Q: The target is a DUF2764 domain-containing protein from an Omnitrophica bacterium, or possibly one domain of it: MDKYYYFVAQLPALEFGQNTYITREYFLSQAQTWLGRRDFSLLLEADINNFSFGETKKALKEYREFEFNLRKGISLLRKPAGHAASEGKTDFLKQVVTQGSPLDIEKRLLEIRWKFIEEKEAGHYFDLEFLILYFLKLQILEVLFTFNKEKGTVVFDKFCEISIGVNI

The starting binder is a nanobody, numbered sequentially: EVQLVESGGGLVQPGGSLRLSCAASGYTKSPIIEGWYRQAPGKGREFVAAIFSYGLELYADSVKGRFTISRDNSKNTVYLQMNSLRAEDTAVYYCAAEDDFFFFYLYWGQGTQVTVSS

Predicted structure:
Amino acid sequence: MDKYYYFVAQLPALEFGQNTYITREYFLSQAQTWLGRRDFSLLLEADINNFSFGETKKALKEYREFEFNLRKGISLLRKPAGHAASEGKTDFLKQVVTQGSPLDIEKRLLEIRWKFIEEKEAGHYFDLEFLILYFLKLQILEVLFTFNKEKGTVVFDKFCEISIGVNI
Amino acid sequence: EVQLVESGGGLVQPGGSLRLSCAASGYTKSPIIEGWYRQAPGKGREFVAAIFSYGLELYADSVKGRFTISRDNSKNTVYLQMNSLRAEDTAVYYCAAEDDFFFFYLYWGQGTQVTVSS
Repeated sequence: MDKYYYFVAQLPALEFGQNTYITREYFLSQAQTWLGRRDFSLLLEADINNFSFGETKKALKEYREFEFNLRKGISLLRKPAGHAASEGKTDFLKQVVTQGSPLDIEKRLLEIRWKFIEEKEAGHYFDLEFLILYFLKLQILEVLFTFNKEKGTVVFDKFCEISIGVNI
Repeated sequence: EVQLVESGGGLVQPGGSLRLSCAASGYTKSPIIEGWYRQAPGKGREFVAAIFSYGLELYADSVKGRFTISRDNSKNTVYLQMNSLRAEDTAVYYCAAEDDFFFFYLYWGQGTQVTVSS
């Protein structure tokens, strides 16, 4: 299912924490010319804040499940009964969301998402699923670039607030 | 049945190094997070370091720059390289794992003693 050799070959490699020439708008405009109508519609569903449970590609389904579990895990840590939650359990996720500055925490949560996506890229080279994963990474870089512009002052509510999708 | 077996503990002089290993078996689903806690005599368990299945690493402030966590997926083993050891690092070190962020089970090893003394 490697339909998109030429399109993918034109895309720059993305690295966490590094700026890129490619914008969301440029990527989607190019994708619209290379992809068929159905595939482009499926690509547009790849939104890091959208949890539609409709029919989609395996890679996006896996990402949505991962994202749901991550947000629910964090939500449980914010409950007032924190003393009961620590008994007999590790608190690794609590360490993730409490160590360092608010900016450090936001970047770490983005890096967790990035690393998950990199693992799911295995076996996907020139297909729609690669493009879905690429688009998710591009969105992570957009958020990360916003953090850098704000001089370390964290727009914590912008990212850590679950604005849509998780609240079904 | 999941088992976590620590090894590599021992007696070492201040400034020395040790490498702890945590060999895991019996997982039905690979854990999301693995790491180390320690417990000094008369104290509660203290977080030391964690590694995600995806490679992200986290450290307690007291060990940053001295300890390094790593994983060998082919051996299902997590390592803790401990350098520049100090007397206050003396503790029983426990390996731990969690299998998900939300619906998770907690697994502990039995511990390995690290003693930093002249």

Where do they meet?

A: On a largely helical surface, where the target's Phe92 is surrounded by binder residues including Ile33, Tyr37, Phe47 and Ala50. The binder's CDR2 loop lies along target Val96 and Arg108 to Glu119, while CDR3 reaches Leu70 and Leu93. All structures and binding effects here are model predictions, not experimental findings. Each step is compared with the template, the best design so far.

Q: The first step is Phe104Leu in CDR3, where the ring rests on target Lys89. How is predicted binding affected?

A: Positively, and this becomes the template. Leu104 touches target Asn69 instead, and binder Phe102 gains target Ile112. The smaller side chain may let the loop settle differently.

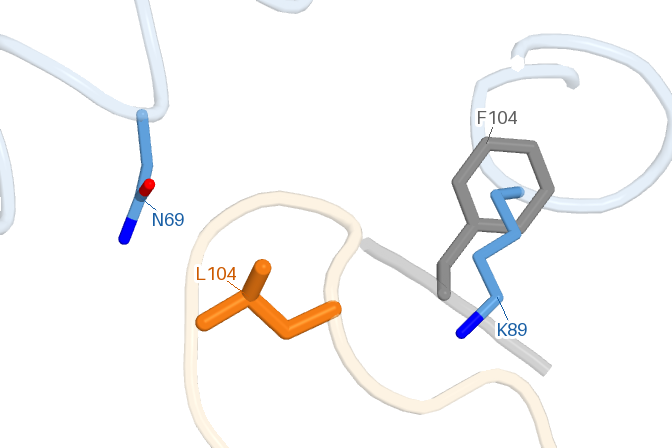
Phe104Leu with target Asn69 and Lys89, showing the old side chain in gray, the new in orange and target residues in blue. The close-ups each come from a single predicted structure, whose polar contacts are dashed; the discussion ignores those that don't recur across predictions.

Q: Gly55Arg changes a CDR2 residue with no steady target contact. Is that a predicted gain, loss or neutral?

A: A loss. Arg55 finds no partner, the binder shifts, and its Tyr37 loses a hydrogen bond to the target's Phe92 backbone. The arginine may cost flexibility without compensation here.

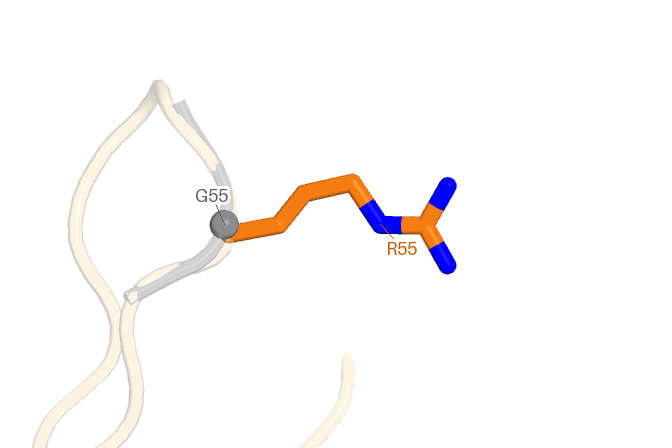
Gly55Arg, with the old binder laid onto the new pose.

Q: In Tyr54Lys/Leu56Phe/Glu98Arg/Phe102Lys, the old residues touch target Glu111 and Lys115, Arg108, Phe92, and Ile112, respectively. Is the binder expected to attach better?

A: No, far less well, and no reliable pose emerges. Added positive charge near the target's Arg108 and Lys115 may hurt, but no mutation is isolated.

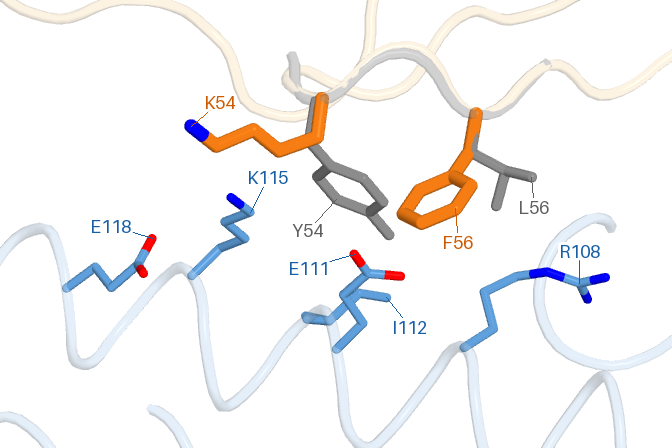
Tyr54Lys and Leu56Phe on the earlier pose, near target Arg108, Glu111, Ile112 and Lys115.

Q: Take Glu34Met/Gly35Ile/Leu56Phe/Phe102Leu. The CDR1 pair grazes target Phe92, Leu56 meets Arg108, and Phe102 meets Ile112. Would this improve the binder?

A: Probably not; it looks far worse and cannot be placed with confidence. Crowding near target Phe92 or losing the ring at binder 102 could be responsible.

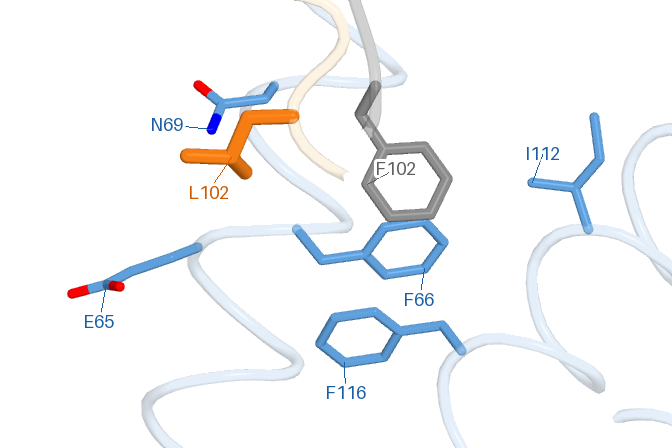
Phe102Leu on the earlier pose, near target Phe66, Asn69 and Ile112.

Q: In Ile33Ala/Glu98Leu/Phe102Ser/Phe103Leu, the first two sit against target Phe92, Phe102 against Ile112, and Phe103 against Leu70 and Leu93. What happens to modelled binding?

A: It drops sharply. Ala33 and Leu98 still reach target Phe92, but Ser102 only brushes Asn69, and Leu103 keeps just Leu70. Reduced hydrophobic coverage is a likely cause.

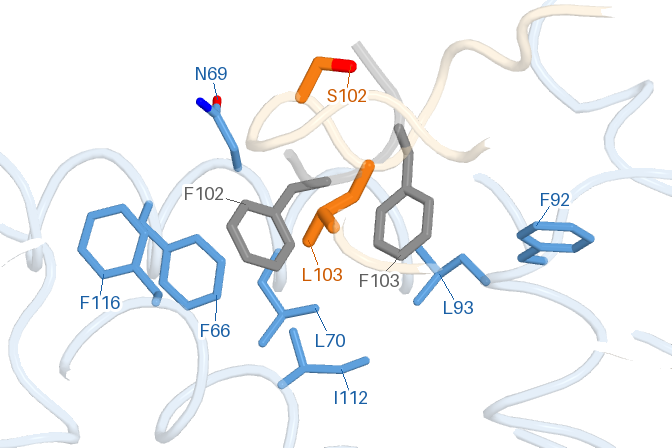
Phe102Ser and Phe103Leu near target Asn69, Leu70, Leu93 and Ile112.

Q: With Ile33Ala/Glu34Met/Tyr54Asp/Leu106Ser, Tyr54 contacts target Glu111 and Lys115, while the others touch Phe92, Glu34 only lightly. Gain, loss or neutral?

A: A large predicted loss, with no dependable pose. Trimming Ile33 and Leu106 may uncover the target's Phe92, though the blame cannot be apportioned.

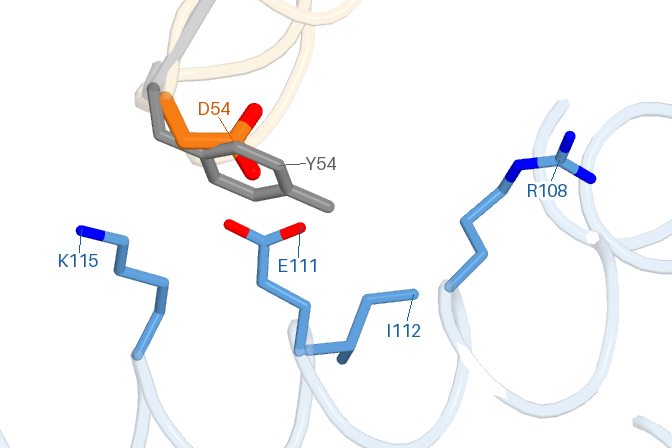
Tyr54Asp on the earlier pose, near target Glu111 and Lys115.

Q: Lys29Ser changes a CDR1 lysine that forms a salt bridge with target Glu119 and sits near the like-charged Lys120. Does the modelled binder hold on better?

A: No, far less well, and its placement becomes uncertain. This template seems to depend on the salt bridge despite the nearby repulsion.

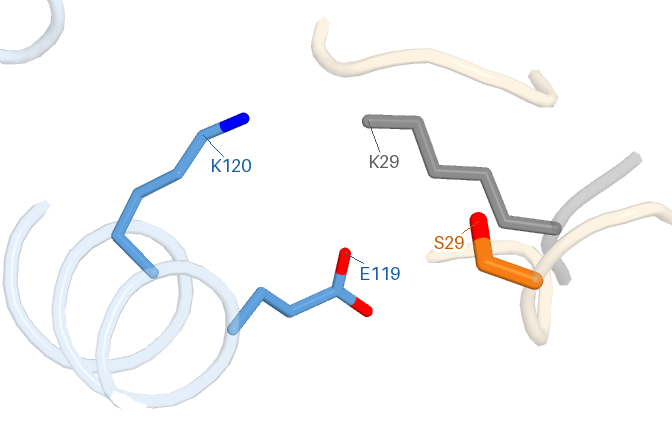
Lys29Ser with target Glu119 and Lys120.

Q: Would Phe103Leu alone help, given that the ring lies on target Leu70 and Leu93?

A: Probably not; it looks worse. Leu103 merely skims target Thr90, and binder Phe102 loses Ile112. That leaves hydrophobic target surface apparently less well covered.

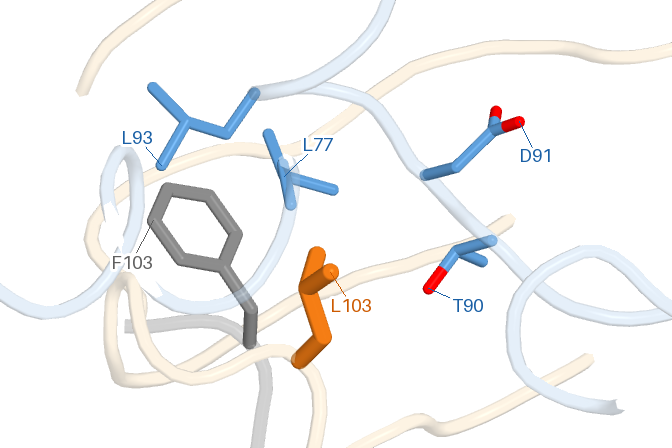
Phe103Leu near target Thr90 and Leu93, with the old binder laid onto the new pose.

Q: Consider Tyr54Asp/Gly55Arg/Leu56Phe/Phe103Leu. Tyr54 touches target Glu111 and Lys115, Gly55 nothing steadily, Leu56 Arg108, and Phe103 Leu70 and Leu93. How does predicted binding respond?

A: It improves, and this becomes the template. Arg55 forms a salt bridge with target Glu118, Phe56 spreads over Val96, Arg108, Glu111 and Ile112, and binder Ser53 hydrogen-bonds to Lys115. Asp54 and Leu103 make no steady contact, but binder Phe102 now covers target Leu70, Leu93 and Ile112. Gly55Arg and Phe103Leu each hurt alone, so the benefit seems to depend on the combination.

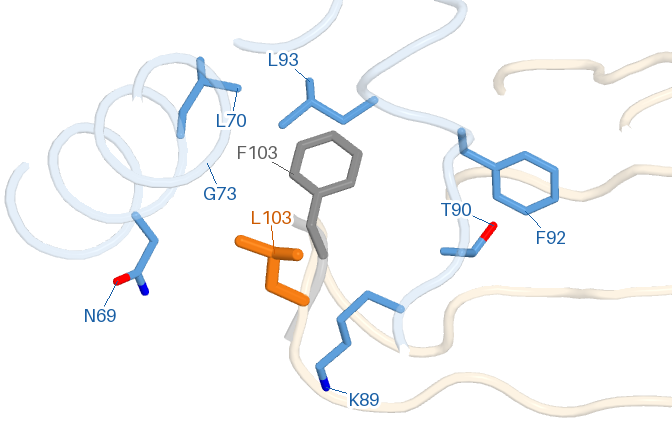
Phe103Leu near target Leu70, Phe92 and Leu93.

Q: Arg55His/Ala97Arg/Phe102Leu/Leu103Val alters that Glu118 partner, an alanine grazing target Phe92, the ring on Leu70, Leu93 and Ile112, and a free leucine. Gain, loss or neutral?

A: A large computed loss. The pose moves, Leu102 scarcely reaches target Asn69, and the other new residues hold no steady contact. Losing both salt bridge and aromatic packing plausibly explains it.

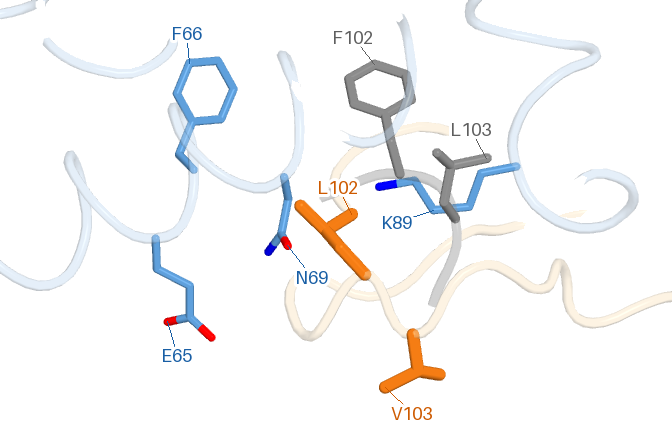
Phe102Leu and Leu103Val near target Phe66, Asn69 and Lys89, with the old binder laid onto the new pose.

Q: Asp100Ser changes a CDR3 residue with no lasting target contact. Is attachment predicted to be tighter?

A: No, about as before, so the template stays. Ser100 is also free. Target Phe92 trades binder Tyr37 and Phe47 for Phe52 and Phe56, perhaps an even exchange.

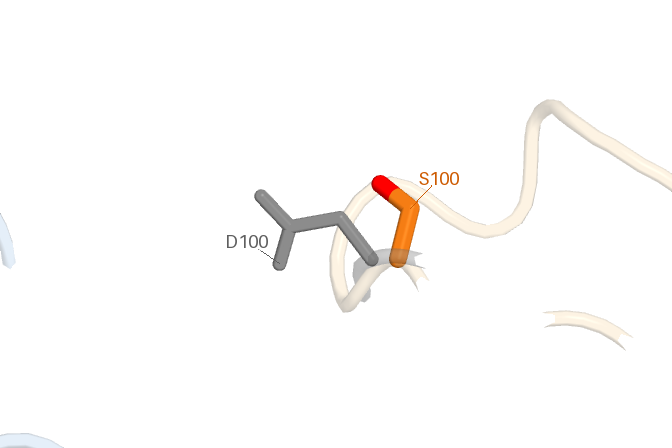
Asp100Ser, with no target residue close enough to draw.

Q: In Ile33Leu/Phe56Thr/Phe102Trp/Leu103Asn, Ile33 meets target Phe92, Phe56 the patch around Val96, Phe102 the patch around Leu93, and Leu103 nothing steadily. Would the binder benefit?

A: Probably not; it looks far worse, without a credible pose. Threonine may be too small and tryptophan too bulky, but neither is changed alone.

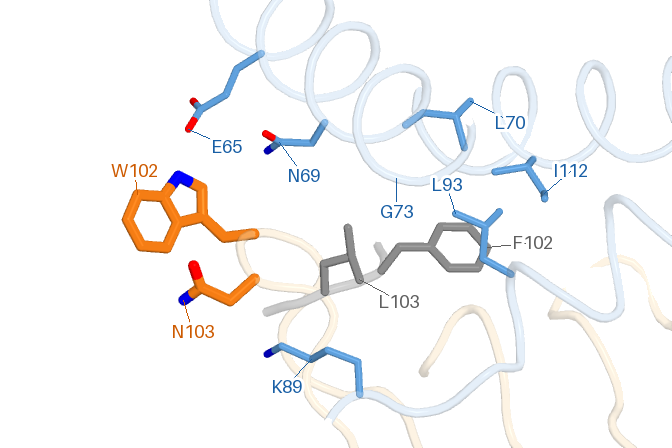
Phe102Trp and Leu103Asn on the earlier pose, near target Leu70, Leu93 and Ile112.

Q: Leu58Glu changes a CDR2 leucine nestled among target Gln95, Val96, Gln99 and Arg108. What is the predicted effect on binding?

A: Strongly negative, and no trustworthy pose remains. Although target Arg108 could pair with glutamate, burying a charge against Val96 probably costs more.

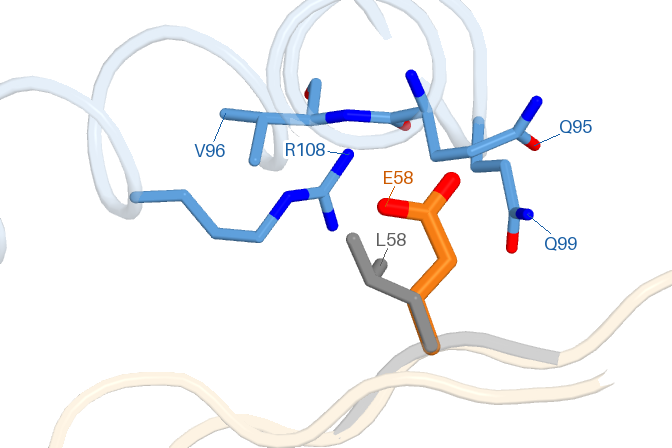
Leu58Glu on the earlier pose, with target Gln95, Val96, Gln99 and Arg108.

Q: On the current template, Lys29 has no steady target contact. Is Lys29Ser a gain, loss or neutral here?

A: Neutral in the model, and it is not kept. Ser29 stays free, though binder Phe47 slips off target Phe92. Unlike before, there is no salt bridge to lose, which likely explains the difference.

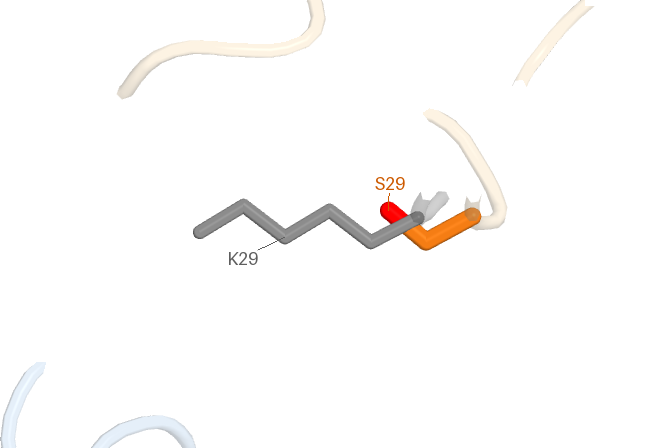
Lys29Ser, with no target residue close enough to draw.

Q: Ile32Leu changes a CDR1 residue that just brushes target Glu119. Is a firmer hold expected?

A: No, much the same, and the template stands. Leu32 lightly touches target Lys115 and Glu119, probably too peripherally to matter.

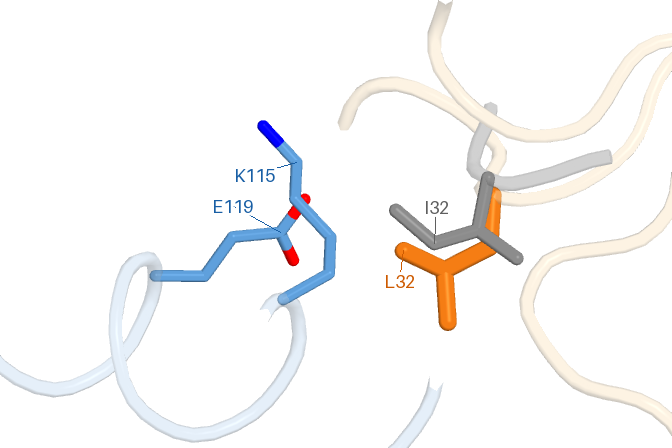
Ile32Leu with target Lys115 and Glu119.

Q: In Gly35Asn/Arg55Met/Tyr59His/Leu106Asn, Gly35 grazes target Phe92, Arg55 pairs with Glu118, Tyr59's backbone bonds to Gln99, and Leu106 rests on Thr90. Would this be an improvement?

A: Probably not; it looks far worse. His59 keeps the backbone bond and Met55 leans on target Lys115, but neither asparagine holds a contact. The binder shifts, its Tyr37 and Phe47 leaving target Phe92. New CDR1 contacts apparently cannot offset this and the lost salt bridge.

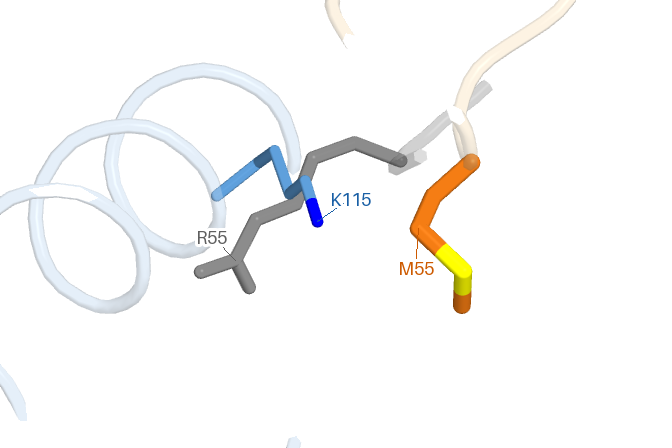
Arg55Met near target Lys115, with the old binder laid onto the new pose.

Q: Which design is best overall?

A: The one carrying Tyr54Asp/Gly55Arg/Leu56Phe/Phe103Leu/Phe104Leu: EVQLVESGGGLVQPGGSLRLSCAASGYTKSPIIEGWYRQAPGKGREFVAAIFSDRFELYADSVKGRFTISRDNSKNTVYLQMNSLRAEDTAVYYCAAEDDFFLLYLYWGQGTQVTVSS

It is predicted to bind far better than the start, with moderate confidence in its interface.

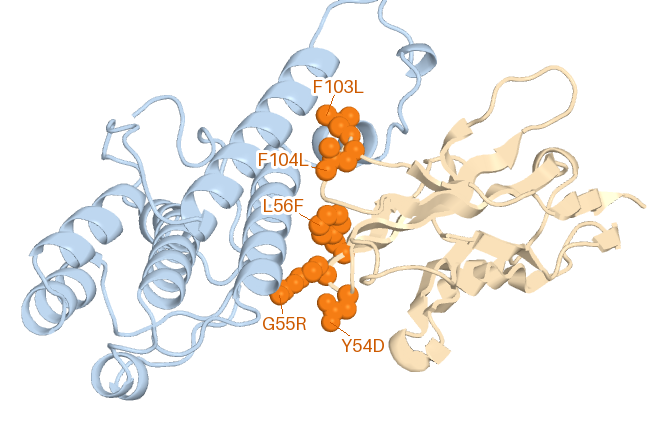
The final complex, with the target pale blue, the binder pale orange and the changed side chains as orange spheres.

Q: What does this target want from a binder?

A: The predictions favor enclosing target Phe92 with hydrophobic and aromatic side chains, here binder Ile33, Tyr37, Phe47 and Ala50. They favor nonpolar Leu58 and aromatic Phe56 over target Val96 and Arg108, and binder Phe101 and Phe102 covering target Phe66, Phe116, Leu70, Leu93 and Ile112. Every variant replacing Phe102 fares far worse, though always with other mutations.

At the edge, they favor binder Arg55 pairing with target Glu118 and Ser53 bonding to Lys115, provided the surrounding loop positions them. Binder positions 32 and 100 tolerate the changes tried, as does 29 when it has no salt bridge. The predictions argue against an acid at binder 58, and against shrinking hydrophobic contacts unless another residue covers the exposed surface.